# Mutating a minibinder against a bacterial DUF3368 protein

An isoleucine near the end of the chain is the landmark of this site on the target, a bacterial DUF3368 domain-containing protein. It belongs to a hydrophobic patch bordered by charged side chains, and an 87-residue minibinder lays its third helix across both.

Target sequence: MTDQIIIADAGPLIAFGRIKRLVLLKKLFGKVIAPSAVINECLSDITRPGGKEILDAIHKQLITPNDNSEINHHQSLIDILGLGEAHAIILATQLNARLLMDDKLGRQTAEKMNLRIIGTAGVLILAKKKNLILKIAPLIKELKNAGYYLSNELIKKILIIAGEKI

Starting binder: MSSKYFKKKLKNFAKFVEDFTSKLSNADAKTLKEAFFYAKEYYDAIKKFRGDPTDPEEREELQEEEDDMYDIKQLFKDLIEIKEDFQ

Predicted complex (target, then binder):
């Protein structure tokens, strides 16, 4: 429907919650929608880092929960991926929307379904290009300190692509 | 034989990455498509070479490199598609 809608998976929401940057998603995409299954995954443990920030973002309408009515027609997808990923892919298909997802199997599946995708690293690079953040390197350090795994080789390549030294 | 093919694709991608850095930060769509091409070729070469190494440590290292290169290939693809959808 519109290029301004993005459907968020749990992984990226938790990542941006942990570094307190969920507002970047709203500023970049305008309308951030998450399936209720994804929201439930993010909030399943109230002590989980990022959960409080995600809940606050929903209350501030930075993230819009959405139900998916076609779950029964997609059981094989749920069996392969998991509930949150399957709901995000189904909702993105229904709304002709871009998908925010990092999970490799989920991304491969969405690609076969001709969905447009962006991951956490892509969001950071886009935010820098839009002058919403000055440098990516400090945010990547925050993600690592918050327990979000990124290999050193991947980080180096992300920084090169973003035009940052080292 | 397949090790030579693998090493050639690694060299091509590594050389492209160094040249990309020297051209400064904001790659245009043409440069991103070239980056995707080299990353994809290297990724495909890892998959073909992954065969059946007898050393478990080598097998694990190839798997990690395959996973990293998948992510990087996809990052380039994402950025190309973003340039088409966002101004």
């Amino acid at each position: 429907m519109t290029d301004q809608i993005i459907i968020a998976d749990a992984g990226p929401l938790i990542a941006f919650g942990r570094i307190k940057r969920l507002v970047l998603l709203k500023k970049l995409f305008g309308k951030v929608i998450a399936p209720s299954a994804v929201i439930n995954e993010c909030l399943s443990d109230i002590t989980r880092p990022g959960g409080k920030e995600i809940l606050d973002a929903i209350h501030k309408q930075l993230i819009t929960p959405n139900d998916n009515s076609e779950i029964n027609h997609h059981q094989s997808l749920i069996d392969i991926l998991g509930l949150g990923e399957a709901h995000a892919i189904i909702l993105a298909t229904q709304l002709n929307a871009r998908l925010l997802m990092d999970d490799k199997l989920g991304r491969q599946t969405a690609e076969k379904m001709n969905l447009r995708i962006i991951g956490t690293a892509g969001v950071l690079i886009l935010a820098k290009k839009k002058n919403l953040i000055l440098k990516i390197a400090p945010l990547i350090k925050e993600l690592k300190n918050a327990g979000y795994y990124l290999s050193n080789e991947l980080i180096k390549k992300i920084l090169i692509i973003a035009g940052e030294k080292i | 034989m397949s090790s030579k093919y693998f090493k050639k694709k690694l060299k091509n991608f590594a050389k492209f990455v160094e040249d990309f850095t020297s051209k400064l930060s904001n790659a245009d769509a043409k440069t991103l498509k070239e980056a995707f091409f080299y990353a994809k070729e290297y990724y495909d070469a890892i998959k073909k070479f992954r065969g059946d190494p007898t050393d478990p440590e080598e097998r694990e290292e190839l798997q990690e490199e395959e996973d990293d290169m998948y992510d990087i290939k996809q990052l380039f693809k994402d950025l190309i598609e973003i340039k088409e959808d966002f101004q």

That isoleucine, Ile161, meets binder Leu75 and Phe76. Along the border, binder Asp67, Asp78 and Asp85 pair with target Lys104, Arg107 and Arg98, respectively. However plausible they look, all the structures and binding effects here are computed, not measured.

## Leu75→Tyr

The first mutation is Leu75→Tyr, and predicted binding worsens sharply. Leu75 sits in helix 3 against target Ala121, Ile125 and Ile161, whereas the tyrosine variant cannot be placed reliably. A larger ring with a polar tip probably fits this aliphatic patch poorly. Leucine stays.

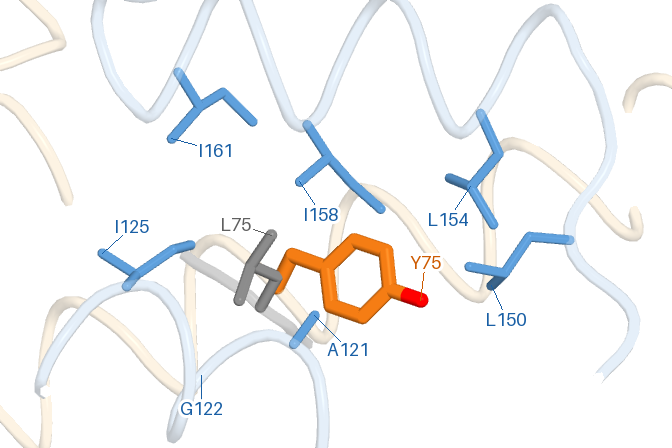
Leu75→Tyr near target Ala121, Ile125 and Ile161, with the old side chain gray, the new one orange and target residues blue. The close-ups each come from a single predicted structure, whose polar contacts are dashed; the description keeps to bonds found in a majority of the models.

## Phe20→Gln, Asp68→Glu and Asp78→Val

In a word, the prediction for Phe20→Gln with Asp68→Glu and Asp78→Val is worse, and by a wide margin. Beforehand, loop residue Phe20 grazes target Ile160 and Ile161, Asp68 hydrogen-bonds to target Ser151, and Asp78 pairs with target Arg107 while resting on Ile118. Afterwards, no convincing complex forms. Valine cannot make that salt bridge, a plausible cause, though the mutations are not separated. All are discarded.

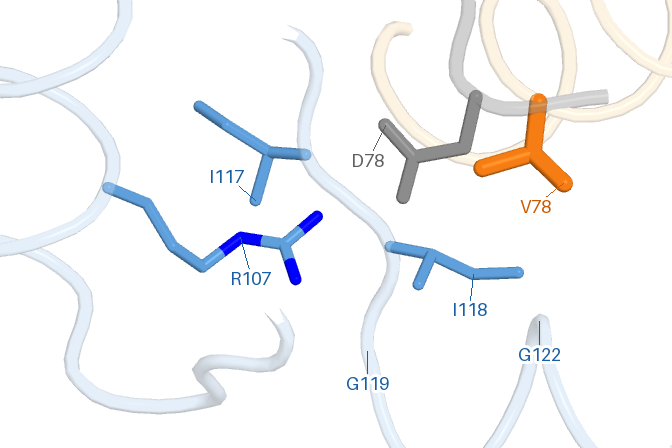
Asp78→Val beside target Arg107, Ile118, Gly119 and Gly122.

## Ile72→Phe, Ile82→Lys and Lys83→Arg

Should Ile72→Phe, Ile82→Lys and Lys83→Arg be adopted, the target is expected to be held far more weakly. In helix 3, Ile72 lies against target Leu154 and Lys157, Ile82 against Arg98, Ile118 and Leu126, and Lys83 has no lasting partner. The variant's position is uncertain, but I suspect the cost of putting lysine between hydrophobic residues and an arginine. The starting design stands.

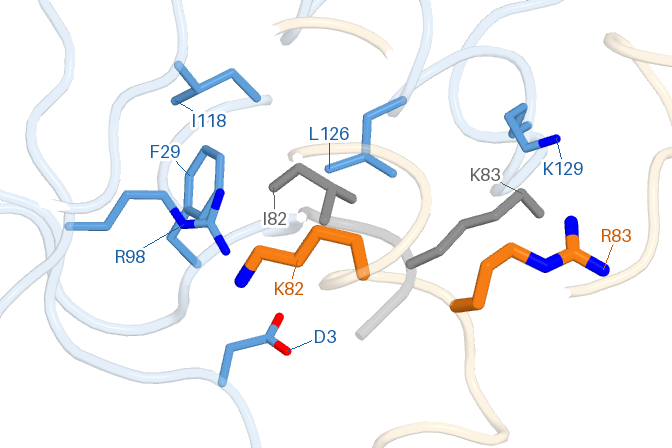
Ile82→Lys and Lys83→Arg with target Phe29, Arg98, Ile118 and Leu126.

## Glu18→Thr

The Glu18→Thr variant is predicted to gain affinity. Glu18, in helix 1, has no steady contact, and threonine only brushes target Lys157. Elsewhere, binder Thr21 settles onto target Lys157 and Ile161, and binder Tyr43 hydrogen-bonds to target Lys104, while binder Ile72 and Leu75 lose some packing. The benefit therefore looks indirect, perhaps a small change in how the binder sits. This becomes the best design so far.

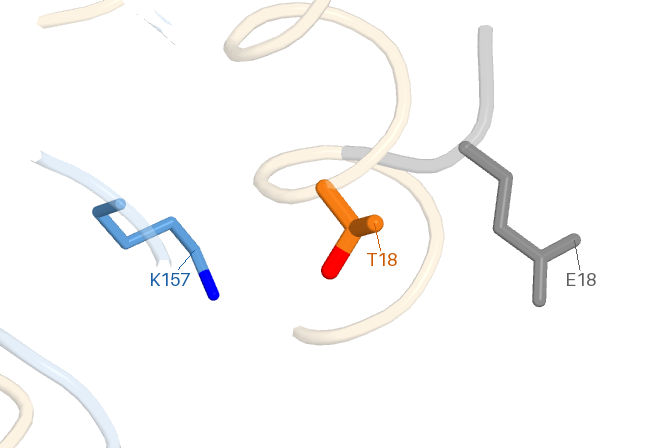
Glu18→Thr near target Lys157, with the old binder laid onto the new pose.

## Asp71→Pro and Asp85→Tyr

With Asp71→Pro and Asp85→Tyr, predicted binding stays about where it is. Proline keeps the aspartate's contact with target Leu154, although it usually strains a helix. Tyr85 leans on target Arg116 in place of salt bridges to Arg98 and Arg116, suggesting that those charge pairs are replaceable. Neither mutation is kept.

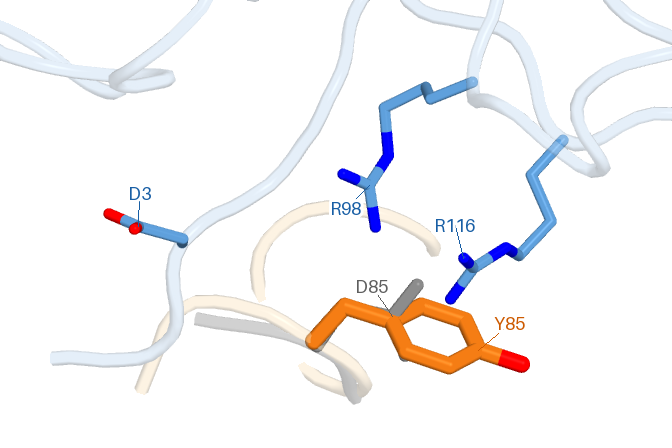
Asp85→Tyr beside target Asp3, Arg98 and Arg116.

## Ser25→His, Tyr70→Phe and Phe86→Leu

Modelled affinity for Ser25→His with Tyr70→Phe and Phe86→Leu is compromised. In the loop, His25 exchanges contacts with target Lys129 and Ile161 for a hydrogen bond to the Gly163 backbone. Phe70 still covers target Lys104 and Gln108, and adds Arg107, but loses tyrosine's bond to the Lys104 backbone. At the end of helix 3, Leu86 gives up the ring's packing against target Phe29, Arg98 and Leu126. Any of these could contribute, and the set is dropped.

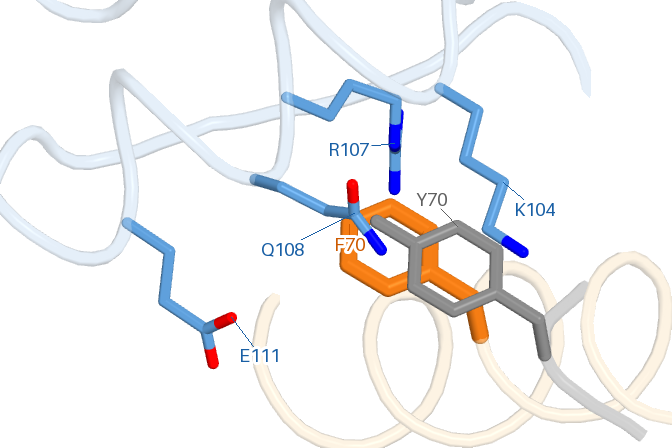
Tyr70→Phe with target Lys104, Arg107, Gln108 and Glu111.

## Glu81→Gln and Phe86→Met

Next come Glu81→Gln and Phe86→Met, and computed binding worsens. Gln81 trades a salt bridge with target Arg98 for a hydrogen bond to the Ile117 backbone. Met86 rests on target Lys130, leaving Phe29, Arg98 and Leu126. The binder also shifts, and its Thr21 and Ser25 lose contacts, so the cost is hard to localize. Both mutations are set aside.

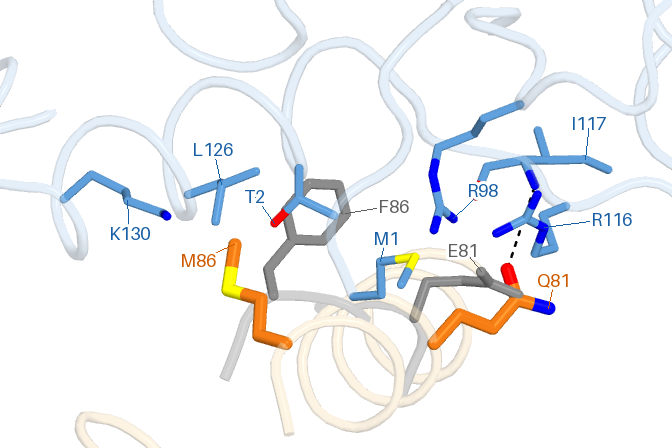
Phe86→Met and Glu81→Gln near target Arg98, Ile117, Leu126 and Lys130.

## Thr21→Met and Leu75→Arg

If I had to sum up the prediction for Thr21→Met with Leu75→Arg, it would be much worse. Loop residue Thr21 lies on target Lys157, Ile160 and Ile161, and Leu75 among Leu154, Lys157, Ile158 and Ile161. The variant finds no dependable binding mode. Methionine may contribute, but burying arginine is costly, and together with the tyrosine result this suggests that position 75 needs a modest, nonpolar side chain. Neither is retained.

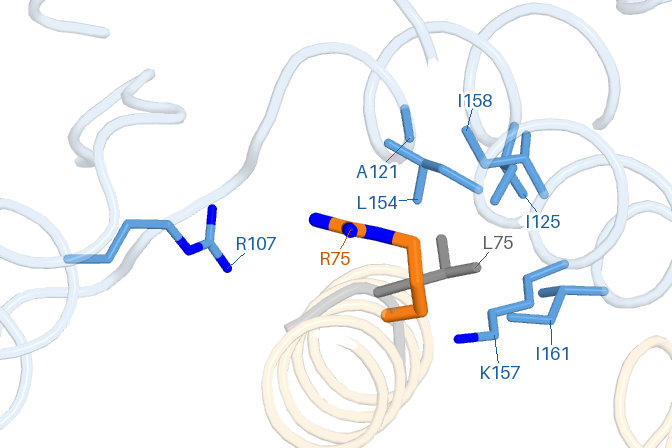
Leu75→Arg among target Leu154, Lys157, Ile158 and Ile161.

## Phe16→Tyr

Should Phe16→Tyr be adopted, the target is predicted to be held about equally tightly. Neither ring makes a lasting target contact from this position in helix 1, so the added hydroxyl seems to have nothing to offer. The best design so far still carries only Glu18→Thr.

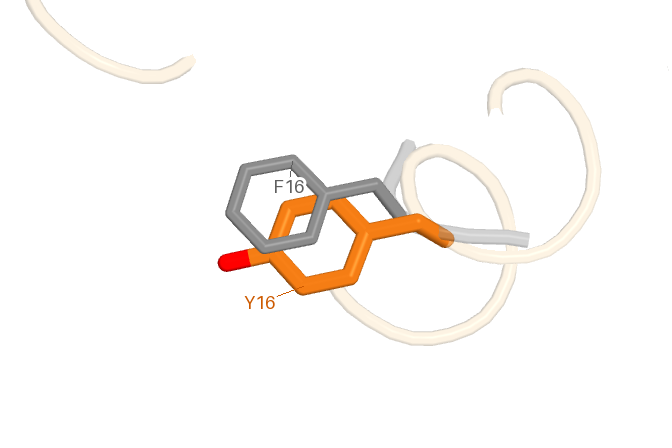
Phe16→Tyr, with no target residue close enough to be drawn.

## Phe16→Tyr and Phe20→Pro

The variant combining Phe16→Tyr with Phe20→Pro is expected to gain affinity. Neither phenylalanine engages the target, whereas Tyr16 skims target Ile161 and Pro20 skims Ile160 and Gly163. Binder Val17 takes over from Thr21 against target Lys157 and Ile161, and binder Leu24 makes a main-chain hydrogen bond with that isoleucine. Since Tyr16 alone is neutral, replacing Phe20 appears to make the difference in this pairing, perhaps by reshaping the loop. Both are carried forward.

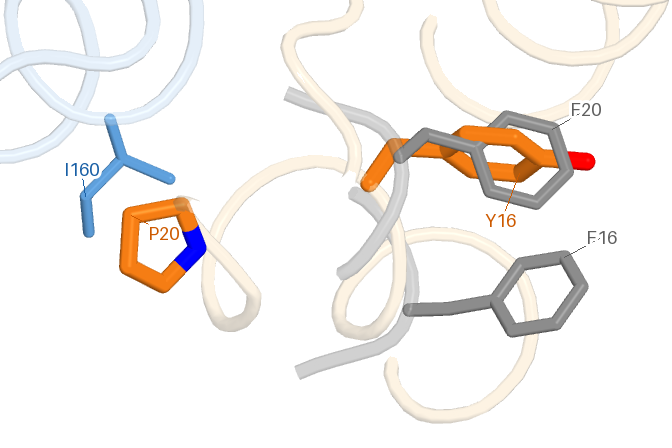
Phe20→Pro and Phe16→Tyr with target Ile160, the old binder laid onto the new pose.

## Pro20→Ala and Leu24→Gln

For Pro20→Ala with Leu24→Gln, predicted binding hardly moves. Ala20 loses proline's light contacts, and Gln24 lies against target Ile161 instead of bonding to its backbone. Binder Thr21 returns to target Ile160 and Ile161, possibly compensating. The loop seems to have alternative arrangements that do not require proline. The variant is not adopted.

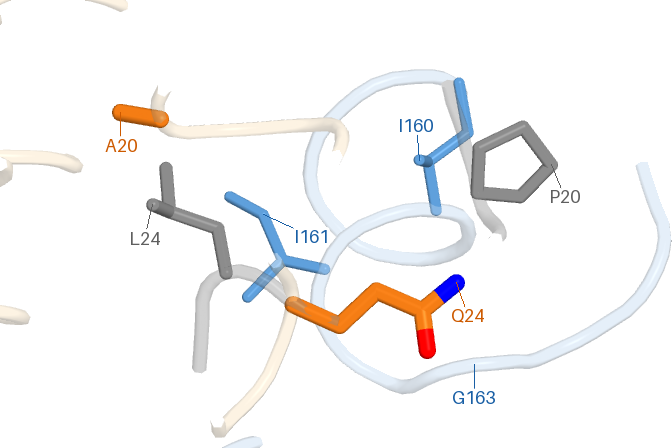
Leu24→Gln and Pro20→Ala near target Ile160, Ile161 and Gly163.

## Asn26→Leu, Asp68→His and Phe76→Val

Computed affinity for Asn26→Leu with Asp68→His and Phe76→Val is severely compromised. Position 26, in helix 2, loses a faint contact with target Lys129. His68 abandons the hydrogen bond to target Ser151 and the packing on Leu154, merely grazing Glu153 and Lys157. Val76 no longer reaches target Ile161, which also loses its backbone bonds to the binder's loop. My reading is a combined loosening along the target's last helix. All three are rejected.

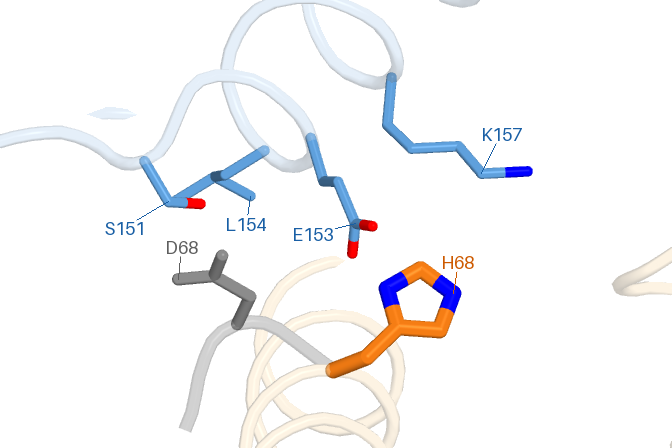
Asp68→His beside target Ser151, Glu153, Leu154 and Lys157.

## Tyr16→Trp and Glu81→Arg

Here the mutations are Tyr16→Trp and Glu81→Arg, and predicted binding worsens. Trp16 loses tyrosine's slight contact with target Ile161. Arg81 lies against target Arg116 and forfeits the salt bridge to Arg98, while binder Asp67 parts from target Lys104. Positive charge among the target's arginines is a likely liability, though tryptophan's bulk may also matter. Neither is kept.

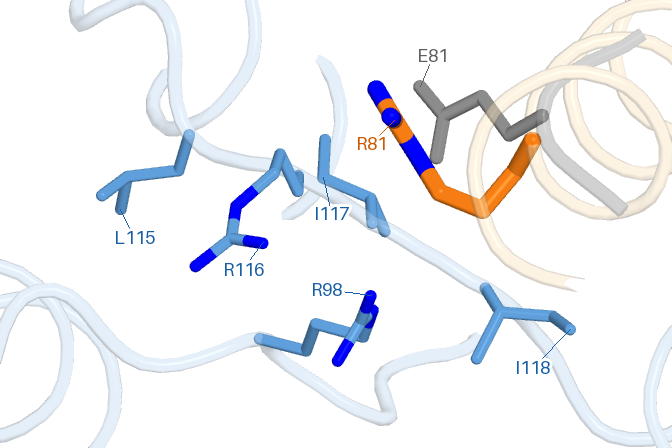
Glu81→Arg with target Arg98, Arg116 and Ile117.

## Ala27→Glu, Tyr70→Phe and Glu81→Gln

My word for the predicted effect of Ala27→Glu, Tyr70→Phe and Glu81→Gln is better. Position 27, in helix 2, has no steady partner before or after, and Phe70 preserves the packing on target Lys104 and Gln108. Gln81 leaves target Arg98 to lie along Arg116 and Ile117, bonding to the latter's backbone, a job that suits an amide.

The binder shifts, bringing its Leu10, Lys11 and Tyr16 to target Lys157, Ile160 and Lys129, respectively, and releasing the loop's main-chain bonds with target Ile161. Phe70 and Gln81 each appear in an earlier losing combination, so the credit belongs to the set, which becomes the best design so far.

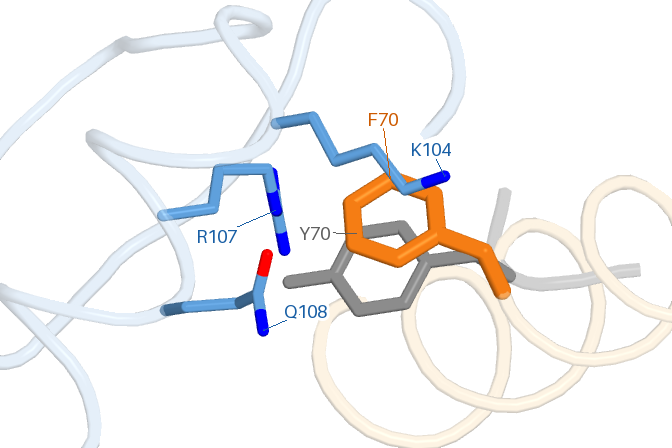
Tyr70→Phe beside target Lys104, Arg107 and Gln108.

## Ser22→Ala and Gln74→Ser

With Ser22→Ala and Gln74→Ser adopted, the target is expected to be held about as tightly as before. Ala22 loses the loop serine's hydrogen bonds to target Lys129. In helix 3, Ser74 bonds to target Arg107, where glutamine reaches Glu111. New packing of binder Phe36 and Tyr43 on target Glu111 and Gln108 may balance the losses. The best design so far is unchanged.

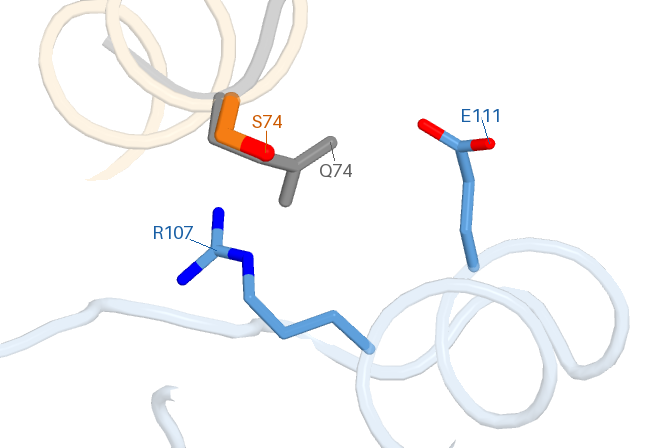
Gln74→Ser with target Arg107 and Glu111.

## Asp68→Glu, Gln74→Ser and Phe86→Asp

The variant with Asp68→Glu, Gln74→Ser and Phe86→Asp is predicted to keep roughly the affinity of the best design so far. Glu68 swaps a salt bridge with target Lys157 for a hydrogen bond to Ser151, and Ser74 again bonds to target Arg107. Asp86 surrenders the packing on target Gln4, Phe29 and Leu126 and lies loosely by Lys129 and Lys130.

Those lysines may accommodate an acid, or new helix 1 contacts with target Ile161 and Ala162 may compensate. Either way, losing the Phe86 ring need not be harmful. The variant is not taken forward.

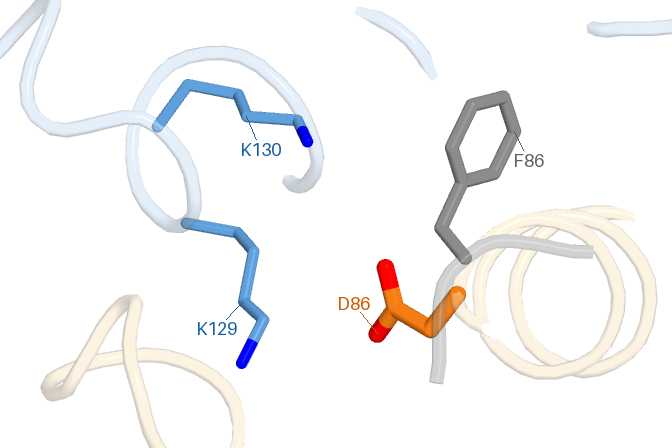
Phe86→Asp near target Lys129 and Lys130, with the old binder laid onto the new pose.

## The final design and what the target wants

The best design overall carries Phe16→Tyr, Glu18→Thr, Phe20→Pro, Ala27→Glu, Tyr70→Phe and Glu81→Gln. Its interface is confidently modelled, and its predicted binding is far better than the starting design's.

Final binder: MSSKYFKKKLKNFAKYVTDPTSKLSNEDAKTLKEAFFYAKEYYDAIKKFRGDPTDPEEREELQEEEDDMFDIKQLFKDLIQIKEDFQ

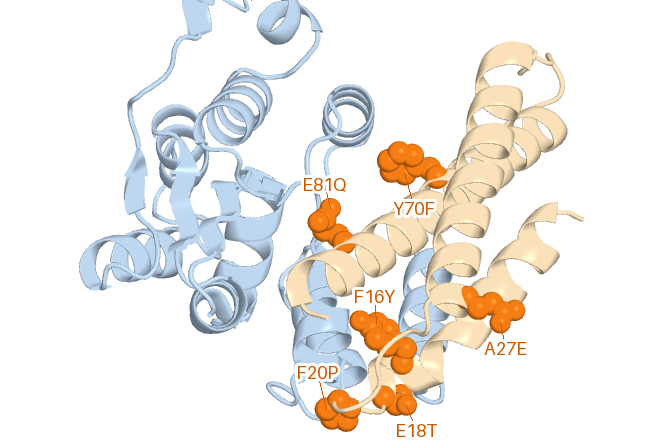
The whole final complex, with the target pale blue, the binder pale orange and side chains that differ from the start as orange spheres.

The predictions favor a hydrophobic face on helix 3, with Ile72, Leu75, Leu79 and Ile82 covering the target from Leu154 and Ile161 across to Ile118 and Leu126. The evidence is clearest for leucine at 75. Around that face, they favor acids at binder positions 67 and 78, opposite target Lys104 and Arg107, an acid at 68, an aromatic ring at 70 and, in the final combination, glutamine at 81. Positions 71, 74, 85 and 86 tolerate change in some combinations. Every predicted gain comes with new contacts from helix 1 or the following loop to the target's last helix, making that region worth exploring.

The predictions argue against tyrosine at 75. With less certainty, because other mutations accompany them, they also disfavor positive charge at 75, 81 or 82, histidine at 68, and valine at 76 or 78.